The target was a thioesterase from Actinomycetes. Its binding site comprised a helical face and the adjoining strands and loops.

Target sequence: MRHIYHCPLRWSDMDAYGHVNNAIFLRYLEEARIDFFSLRGKESKQGSVVARHEIDYRRQLAHRPTPVTIELWVTEVKAASFTVSYEVKDADVIYVQASTVVVLFDFETQRPRRVTAEEREFLLKYRDDAAEEAVAA

Starting antibody Fv: VH: EVQLVQSGAEVKKPGASVKVSCKASGYTFTSYFSHWVRQAPGQGLEWIGGIFTKTGSTIYRRKFQGRVTMTADTSTSTVYMELSSLRSEDTAVYYCARQDGDSLEYWGQGTLVTVSS VL: DVQVTQSPSSLSASVGDRVTITCRSSQSLTDPAGFNPLSWYLHKPGKAPQLLIYEASNRFSGVPDRFSGSGSGTDFTLTISSLQPEDFATYYCMQLDWLRFTFGQGTKVEIK

The two are predicted to dock like this:
């Protein structure tokens, strides 16, 4: 399934033309990831770091008082990393498509760590069913 | 200390179902994925699917989707695999295994399932 | 799905020989942290499979030093430096993609 985050648009996020600055979308994606990770419950000593982002800017997003929708889902899980994909959108309008590679990290040892069984099970719930159907074909 | 003990051999007719059990001991049952792997005569090892025993969440190899059901009973530390609509090519030894990291460290002894008319 | 292909499918060897088995994946297995979710198993008829190598290169507890694993990306190798009588078996590589395991087709090592 896809996780849904309703992202507020702040007046200070806009460029001179009244549209969300391209760099600010990285912060919106971060907010969506923080909201997503809150669903796992709290593990005080386990963390993660971002290794890579890819962002495609499809349409400009103008300021408005209502939030934009960010859909987030998991597209890949490896030994010590996973990839999330996003759509920043309204109904049928897509503003941004992106992906983020996240590496699991142990801040006490300062080393990458393996994805746990509980983390794998959590991430599995957030596969995109449409992508899974395409692989089956 | 870790042990996976499977149920005994089964003989089934085509079109029937079989349910194989795997009783775990020597570890925290709910902390691990359990998997099922089979070997048909003259064939290699084939992964069937897995289950997270804490939640009952499953993932199956696509060719078994719709014919396989995996369940876990945390009160008895037992995982089950049920395979329906049996065919002669389902004749195999079926193994349960516990996932540790990205490998299968501990295996059950195997259960022979024979499908014959 | 990620596919893995072993080579050779079988081989004949004598005690004391050096044996090399390869496993090639259809996609890179190496993650951004440098981990390789590729393992090697030994399987004898009537026995459960036994883990030999995990994470491409790490020997599992109790596995003799004659077994070694190497490789990254798409190409992985199991080496037996000096074959012993108990090593005549079928060997499998296995990869993990998501929670989906895929075995290679196996390599049968037979006595010459």
């Amino acid at each position: 399934m896809r996780h849904i985050y309703h992202c507020p648009l702040r007046w200070s996020d806009m460029d001179a033309y009244g549209h969300v600055n391209n760099a600010i979308f990285l912060r919106y994606l971060e907010e969506a990831r923080i909201d997503f990770f809150s669903l796992r419950g709290k593990e005080s000593k386990q963390g993660s770091v971002v290794a890579r982002h890819e962002i495609d800017y499809r349409r400009q997003l103008a300021h408005r008082p209502t939030p934009v929708t960010i859909e987030l889902w998991v597209t890949e899980v490896k030994a010590a990393s996973f990839t999330v994909s996003y759509e920043v959108k309204d109904a049928d309008v897509i503003y941004v498509q992106a992906s983020t590679v996240v590496v699991l990290f142990d801040f006490e040892t300062q080393r990458p760590r393996r994805v746990t069984a509980e983390e794998r099970e959590f991430l599995l719930k957030y596969r995109d069913d449409a992508a899974e159907e395409a692989v089956a074909a | 200390e870790v042990q996976l003990v499977q149920s005994g051999a089964e003989v089934k007719k085509p079109g029937a179902s079989v349910k194989v059990s795997c009783k775990a001991s020597g570890y925290t049952f709910t902390s691990y994925f359990s998997h099922w792997v089979r070997q048909a005569p003259g064939q290699g090892l084939e992964w069937i699917g897995g289950i997270f025993t804490k939640t009952g969440s499953t993932i199956y190899r696509r060719k078994f989707q719709g014919r396989v059901t995996m369940t876990a009973d945390t009160s008895t530390s037992t995982v089950y695999m049920e395979l329906s609509s049996l065919r002669s090519e389902d004749t195999a030894v079926y193994y349960c295994a516990r996932q540790d990291g990205d490998s299968l460290e501990y295996w059950g002894q195997g259960t022979l399932v024979t499908v014959s008319s | 799905d990620v596919q893995v292909t072993q080579s050779p499918s079988s081989l004949s060897a004598s005690v004391g020989d050096r044996v090399t088995i390869t496993c090639r994946s259809s996609q890179s297995l190496t993650d951004p942290a440098g981990f390789n979710p590729l393992s090697w198993y030994l399987h004898k008829p009537g026995k459960a499979p036994q883990l030999l190598i995990y994470e491409a290169s790490n020997r599992f507890s109790g596995v003799p030093d004659r077994f070694s694993g190497s490789g990254s990306g798409t190409d992985f190798t199991l080496t037996i430096s000096s074959l012993q009588p108990e090593d005549f078996a079928t060997y499998y590589c296995m990869q993990l993609d998501w929670l989906r395991f895929t075995f290679g087709q196996g390599t049968k090592v037979e006595i010459k």

Residues were numbered sequentially along each chain. All structures and changes in binding came from computation, not from measurement.

In the starting model, heavy-chain CDR-H1 and CDR-H2 met the target helix at A117, E118, E121 and L124. Light-chain CDR-L1 covered the target loops around K78–A80 and P112–R114, while CDR-L3 reached both the helix and target V74–V77. Each mutant was built on, and compared with, the best design so far, termed the template.

## Mutant 1: heavy-chain T55->S

With heavy-chain T55->S, predicted binding to the target stayed level. Both residues at this CDR-H2 position hydrogen-bonded to target E121. Serine keeps the hydroxyl of threonine, so the missing methyl group apparently contributed little. The template was unchanged.

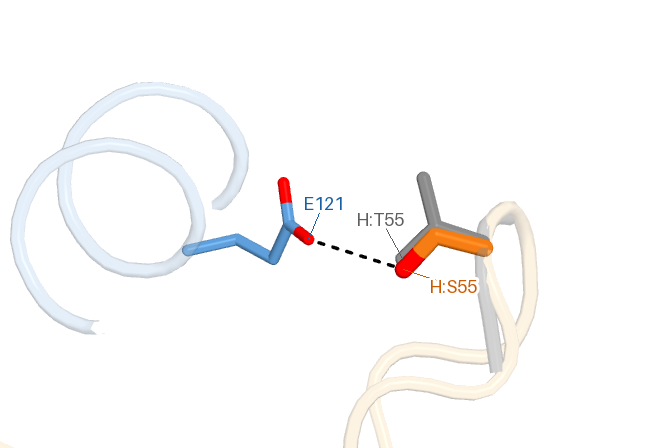
Heavy-chain T55->S beside target E121, with the old side chain in gray, the new one in orange and the target in blue. In every panel, a dashed line is a polar contact in that particular model; the text goes by what most predictions agree on, which may be fewer bonds.

## Mutant 2: light-chain F35->I

Light-chain F35->I was tried, and modelled binding dropped. In CDR-L1, the phenylalanine had rested against target A79, A80, P112 and R114. The mutant could not be placed reliably, but a smaller, branched side chain may have failed to span the two loops as the flat ring had. Phenylalanine was retained.

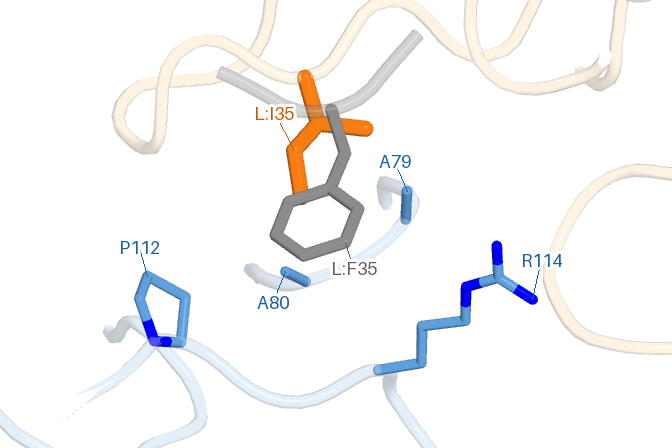
Light-chain F35->I with target A79, A80, P112 and R114.

## Mutant 3: heavy-chain S57->T

The binder was modified by heavy-chain S57->T, and its predicted affinity rose. Before and after the edit, this CDR-H2 residue lay against target E121 and hydrogen-bonded to it, so the contacts did not explain the gain. The added methyl group may have restrained the hydroxyl or filled a little space. This mutant became the template.

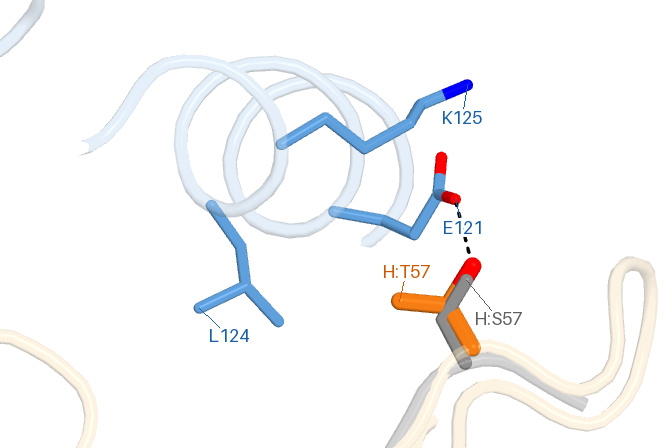
Heavy-chain S57->T with target E121, L124 and K125.

## Mutant 4: heavy-chain F52->V and light-chain R100->E

After heavy-chain F52->V and light-chain R100->E, the interface was predicted to be far less stable. The CDR-H2 phenylalanine had covered target A117, E118 and E121. The CDR-L3 arginine had sat near the like charge of target R127, but had also formed a salt bridge with target E132. No dependable complex emerged for the mutant. Lost ring packing, repulsion from E132, or both could have been responsible, and neither edit was kept.

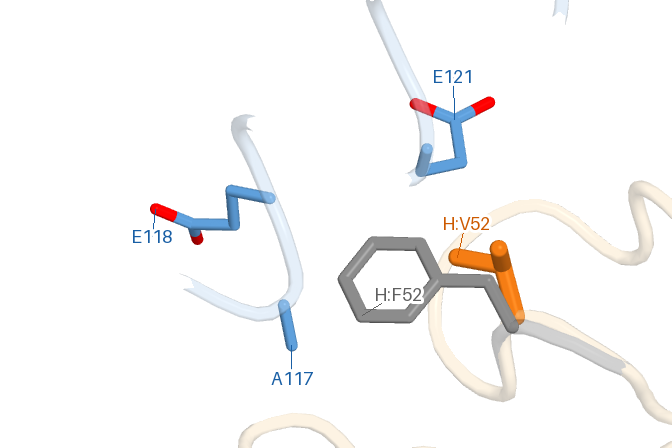
Heavy-chain F52->V, superimposed on the template pose, with target A117, E118 and E121.

## Mutant 5: light-chain L96->V

For light-chain L96->V, the computed verdict was steady binding. This CDR-L3 leucine had only grazed target R120, and the shorter valine made no persistent target contact. So marginal an interaction was probably dispensable. The template kept leucine.

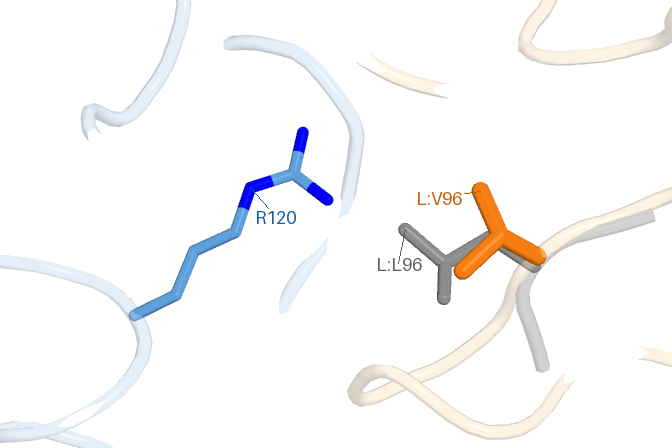
Light-chain L96->V with target R120.

## Mutant 6: heavy-chain S31->W and F52->V

The binder with heavy-chain S31->W and F52->V was expected to bind far less tightly than the template. The CDR-H1 serine had just brushed target A117, whereas the phenylalanine had packed against A117, E118 and E121. The mutant's position on the target was uncertain. A second large loss involving F52->V suggested that the ring mattered, although that edit was never tested alone and the bulky tryptophan might also have interfered. Both edits were discarded.

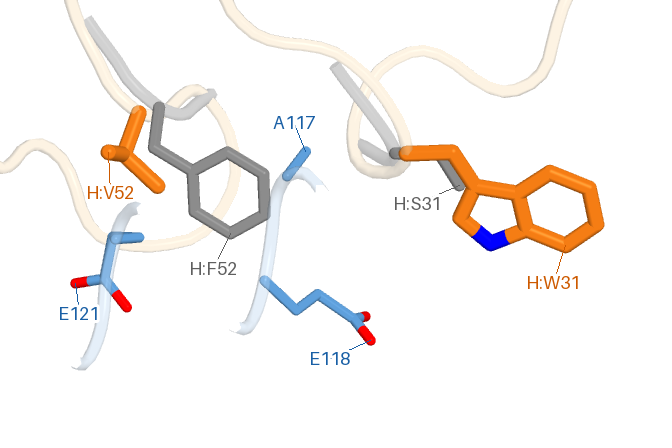
Heavy-chain F52->V and S31->W, superimposed on the template pose, with target A117, E118 and E121.

## Mutant 7: light-chain Y54->W

Given light-chain Y54->W, predicted binding remained about the same. The framework tyrosine had made no lasting contact with the target, while the larger tryptophan reached target R114. Aromatic rings often pack well against arginine, but this added contact brought no evident benefit, and the edit was not carried forward.

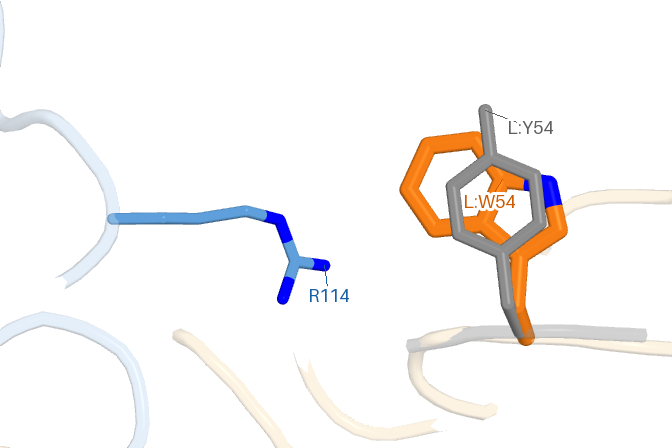
Light-chain Y54->W with target R114.

## Mutant 8: light-chain D31->N

When light-chain D31->N was tried, modelled binding fell sharply. The CDR-L1 aspartate had packed against target K78 and A80 and hydrogen-bonded to the A80 backbone. The mutant gave no trustworthy binding geometry. Asparagine is similar in size but neutral, so the negative charge probably mattered, perhaps by complementing K78 and strengthening the backbone hydrogen bond. Aspartate was retained.

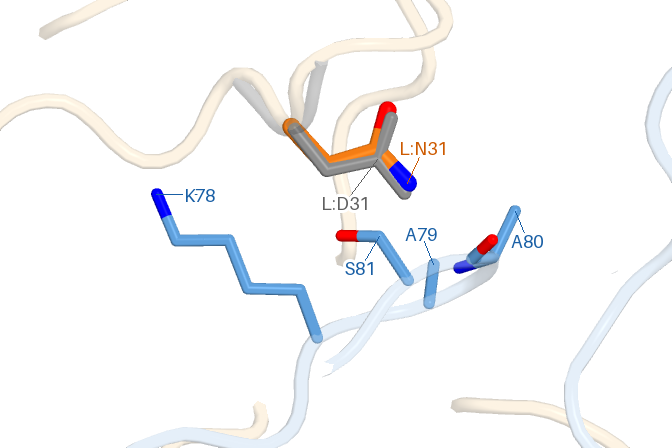
Light-chain D31->N, superimposed on the template pose, with target K78, A79, A80 and S81.

## Mutant 9: light-chain W98->N

Light-chain W98->N was introduced into the binder, and its predicted affinity rose greatly. In the template, this CDR-L3 tryptophan had lain across target V74, T75, E76, V77, L124 and R127 and hydrogen-bonded to the T75 backbone. Asparagine instead bonded to the V77 backbone through both its side chain and its main chain, and made a further main-chain hydrogen bond to R127.

Elsewhere, light-chain D97 gained a salt bridge with target K78, light-chain L99 met target R127, and heavy-chain R62 reached target A136. The small amide plausibly suited the strand's backbone better than the bulky indole and let the antibody settle closer. This mutant, which also carried heavy-chain S57->T, became the template.

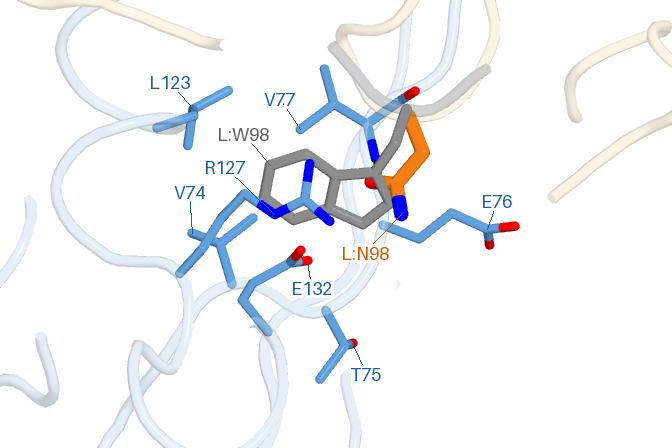
Light-chain W98->N with target V74, T75, E76, V77, L123, R127 and E132.

## Mutant 10: heavy-chain F33->D and light-chain F35->I

The modelled interface was far less stable after heavy-chain F33->D and light-chain F35->I. The CDR-H1 ring had contacted target A117, R120, E121 and L124, and the CDR-L1 ring target A79, A80, P112 and R114. Neither replacement could be located with confidence. F35->I had already been unfavorable alone, and aspartate may have added to the loss by removing packing and placing a negative charge near E121. Neither edit was kept.

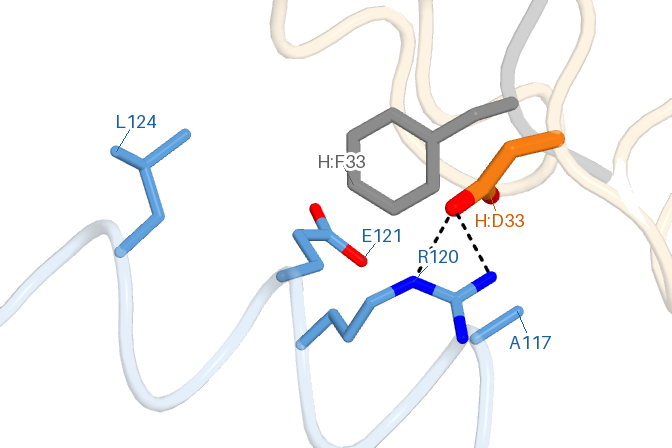
Heavy-chain F33->D with target A117, R120, E121 and L124.

## Mutant 11: light-chain D31->L and N98->Q

For light-chain D31->L with N98->Q, the computed verdict was much weaker binding. The original residues had hydrogen-bonded to the target backbone at A80 and V77, respectively, and the mutant's contacts could not be established. The leucine side chain cannot form such a bond, and glutamine may have carried its amide too far, but their effects were not separated. The template was unchanged.

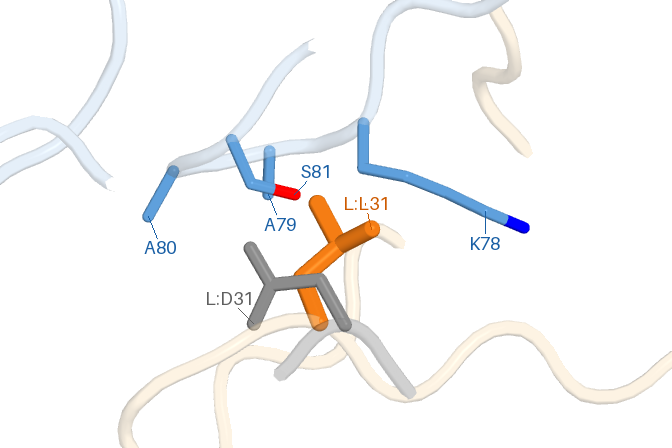
Light-chain D31->L, superimposed on the template pose, with target K78, A79, A80 and S81.

## Mutant 12: heavy-chain F33->Y

The binder with heavy-chain F33->Y was expected to bind much less tightly than the template. Phenylalanine had fitted against target A117, R120, E121 and L124, whereas the tyrosine mutant had no well-defined placement. The added hydroxyl may have been buried against the helix without a hydrogen-bonding partner. Phenylalanine was retained.

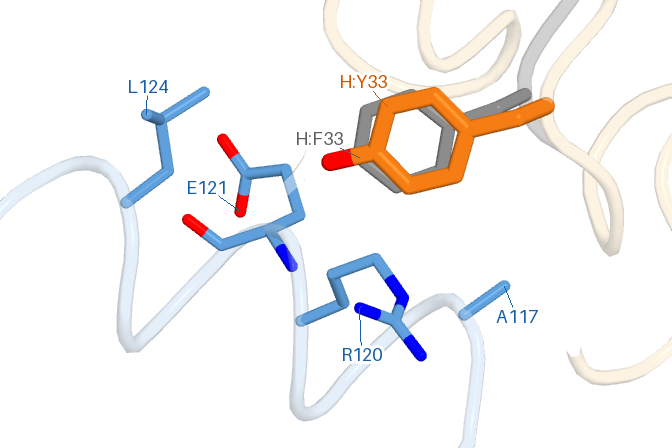
Heavy-chain F33->Y with target A117, R120, E121 and L124.

## Mutant 13: heavy-chain F33->W and D102->T

With heavy-chain F33->W and D102->T, predicted binding stayed level. Tryptophan preserved the packing on target A117, R120, E121 and L124 and added a hydrogen bond to the A117 backbone, suggesting that bulk alone had not been the difficulty with tyrosine. The CDR-H3 edit exchanged a salt bridge with target R120 for packing against target A79.

Light-chain T30 gained a backbone hydrogen bond to target K78, and light-chain P32 met target V103. However, heavy-chain T57 lost contact with target L124, light-chain F35 left target A79, and light-chain D97 lost its salt bridge with K78. Gains and losses may have cancelled, and the template stood.

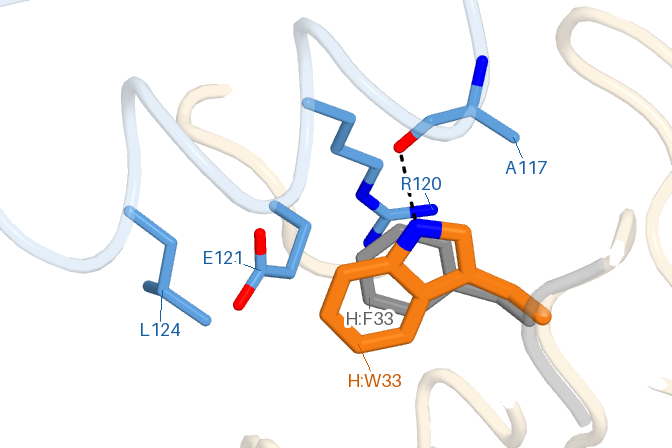
Heavy-chain F33->W with target A117, R120, E121 and L124.

## Mutant 14: heavy-chain D102->T and light-chain L99->F

Heavy-chain D102->T was tried with light-chain L99->F, and modelled binding rose. Threonine again packed against target A79 in place of the salt bridge with R120. In CDR-L3, phenylalanine kept the leucine's contacts with target V77, R120, L124 and R127 and extended to L123.

Light-chain N98 gained packing against target E76 and a backbone hydrogen bond to R120, and light-chain P32 reached target V103. Light-chain F35 and P37 lost contact with target A79, and F35 also left target P112. The larger ring may have better filled the hydrophobic space between strand and helix, although neither edit was tested alone. Both were carried forward.

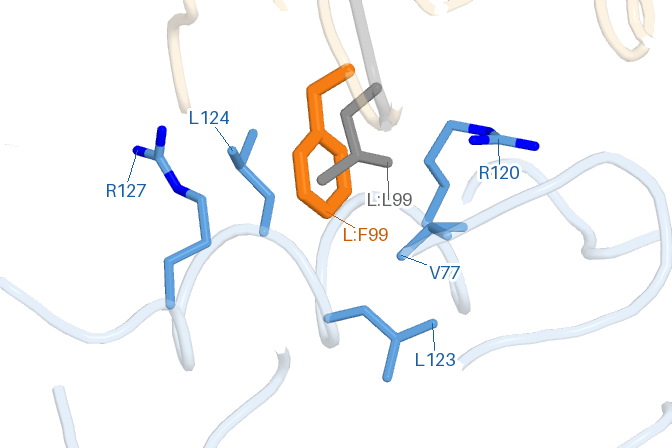
Light-chain L99->F with target V77, R120, L123, L124 and R127.

## Final design and target preferences

Mutant 14 was the best design overall and was predicted to bind far better than the starting Fv. It carried heavy-chain S57->T and D102->T and light-chain W98->N and L99->F.

Final sequence: VH: EVQLVQSGAEVKKPGASVKVSCKASGYTFTSYFSHWVRQAPGQGLEWIGGIFTKTGTTIYRRKFQGRVTMTADTSTSTVYMELSSLRSEDTAVYYCARQDGTSLEYWGQGTLVTVSS VL: DVQVTQSPSSLSASVGDRVTITCRSSQSLTDPAGFNPLSWYLHKPGKAPQLLIYEASNRFSGVPDRFSGSGSGTDFTLTISSLQPEDFATYYCMQLDNFRFTFGQGTKVEIK

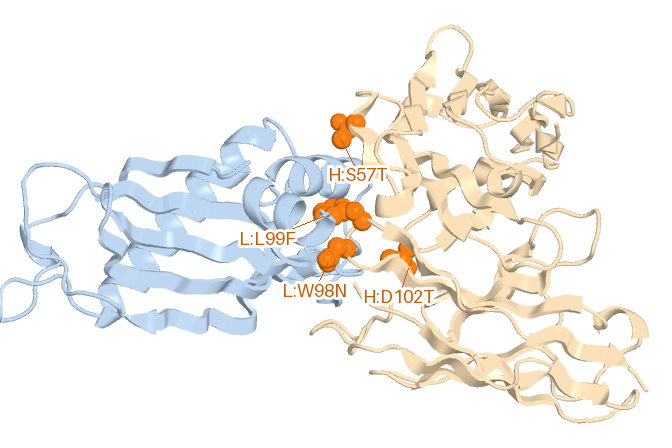
The whole final complex, with the target in pale blue, the binder in pale orange and side chains that differ from the start as orange spheres.

On the target helix, the predictions favored aromatic packing by heavy-chain F33 and probably F52, with tryptophan tolerated at position 33 alongside D102->T. Target E121 was served by small hydroxyl side chains: serine or threonine at heavy-chain 55, and preferably threonine at 57. The target loops favored an acidic light-chain D31 and an aromatic light-chain F35. At the strand, the preference was for a short amide at light-chain 98 that could bond to the target V77 backbone. Phenylalanine at light-chain 99 and threonine at heavy-chain 102 were favored as a pair.

The predictions argued against tyrosine at heavy-chain 33, removing the charge of light-chain D31, and isoleucine at light-chain 35. Heavy-chain F52->V was also suspect, as, less certainly, were heavy-chain S31->W and F33->D and light-chain N98->Q and R100->E, all of which were seen only in double mutants.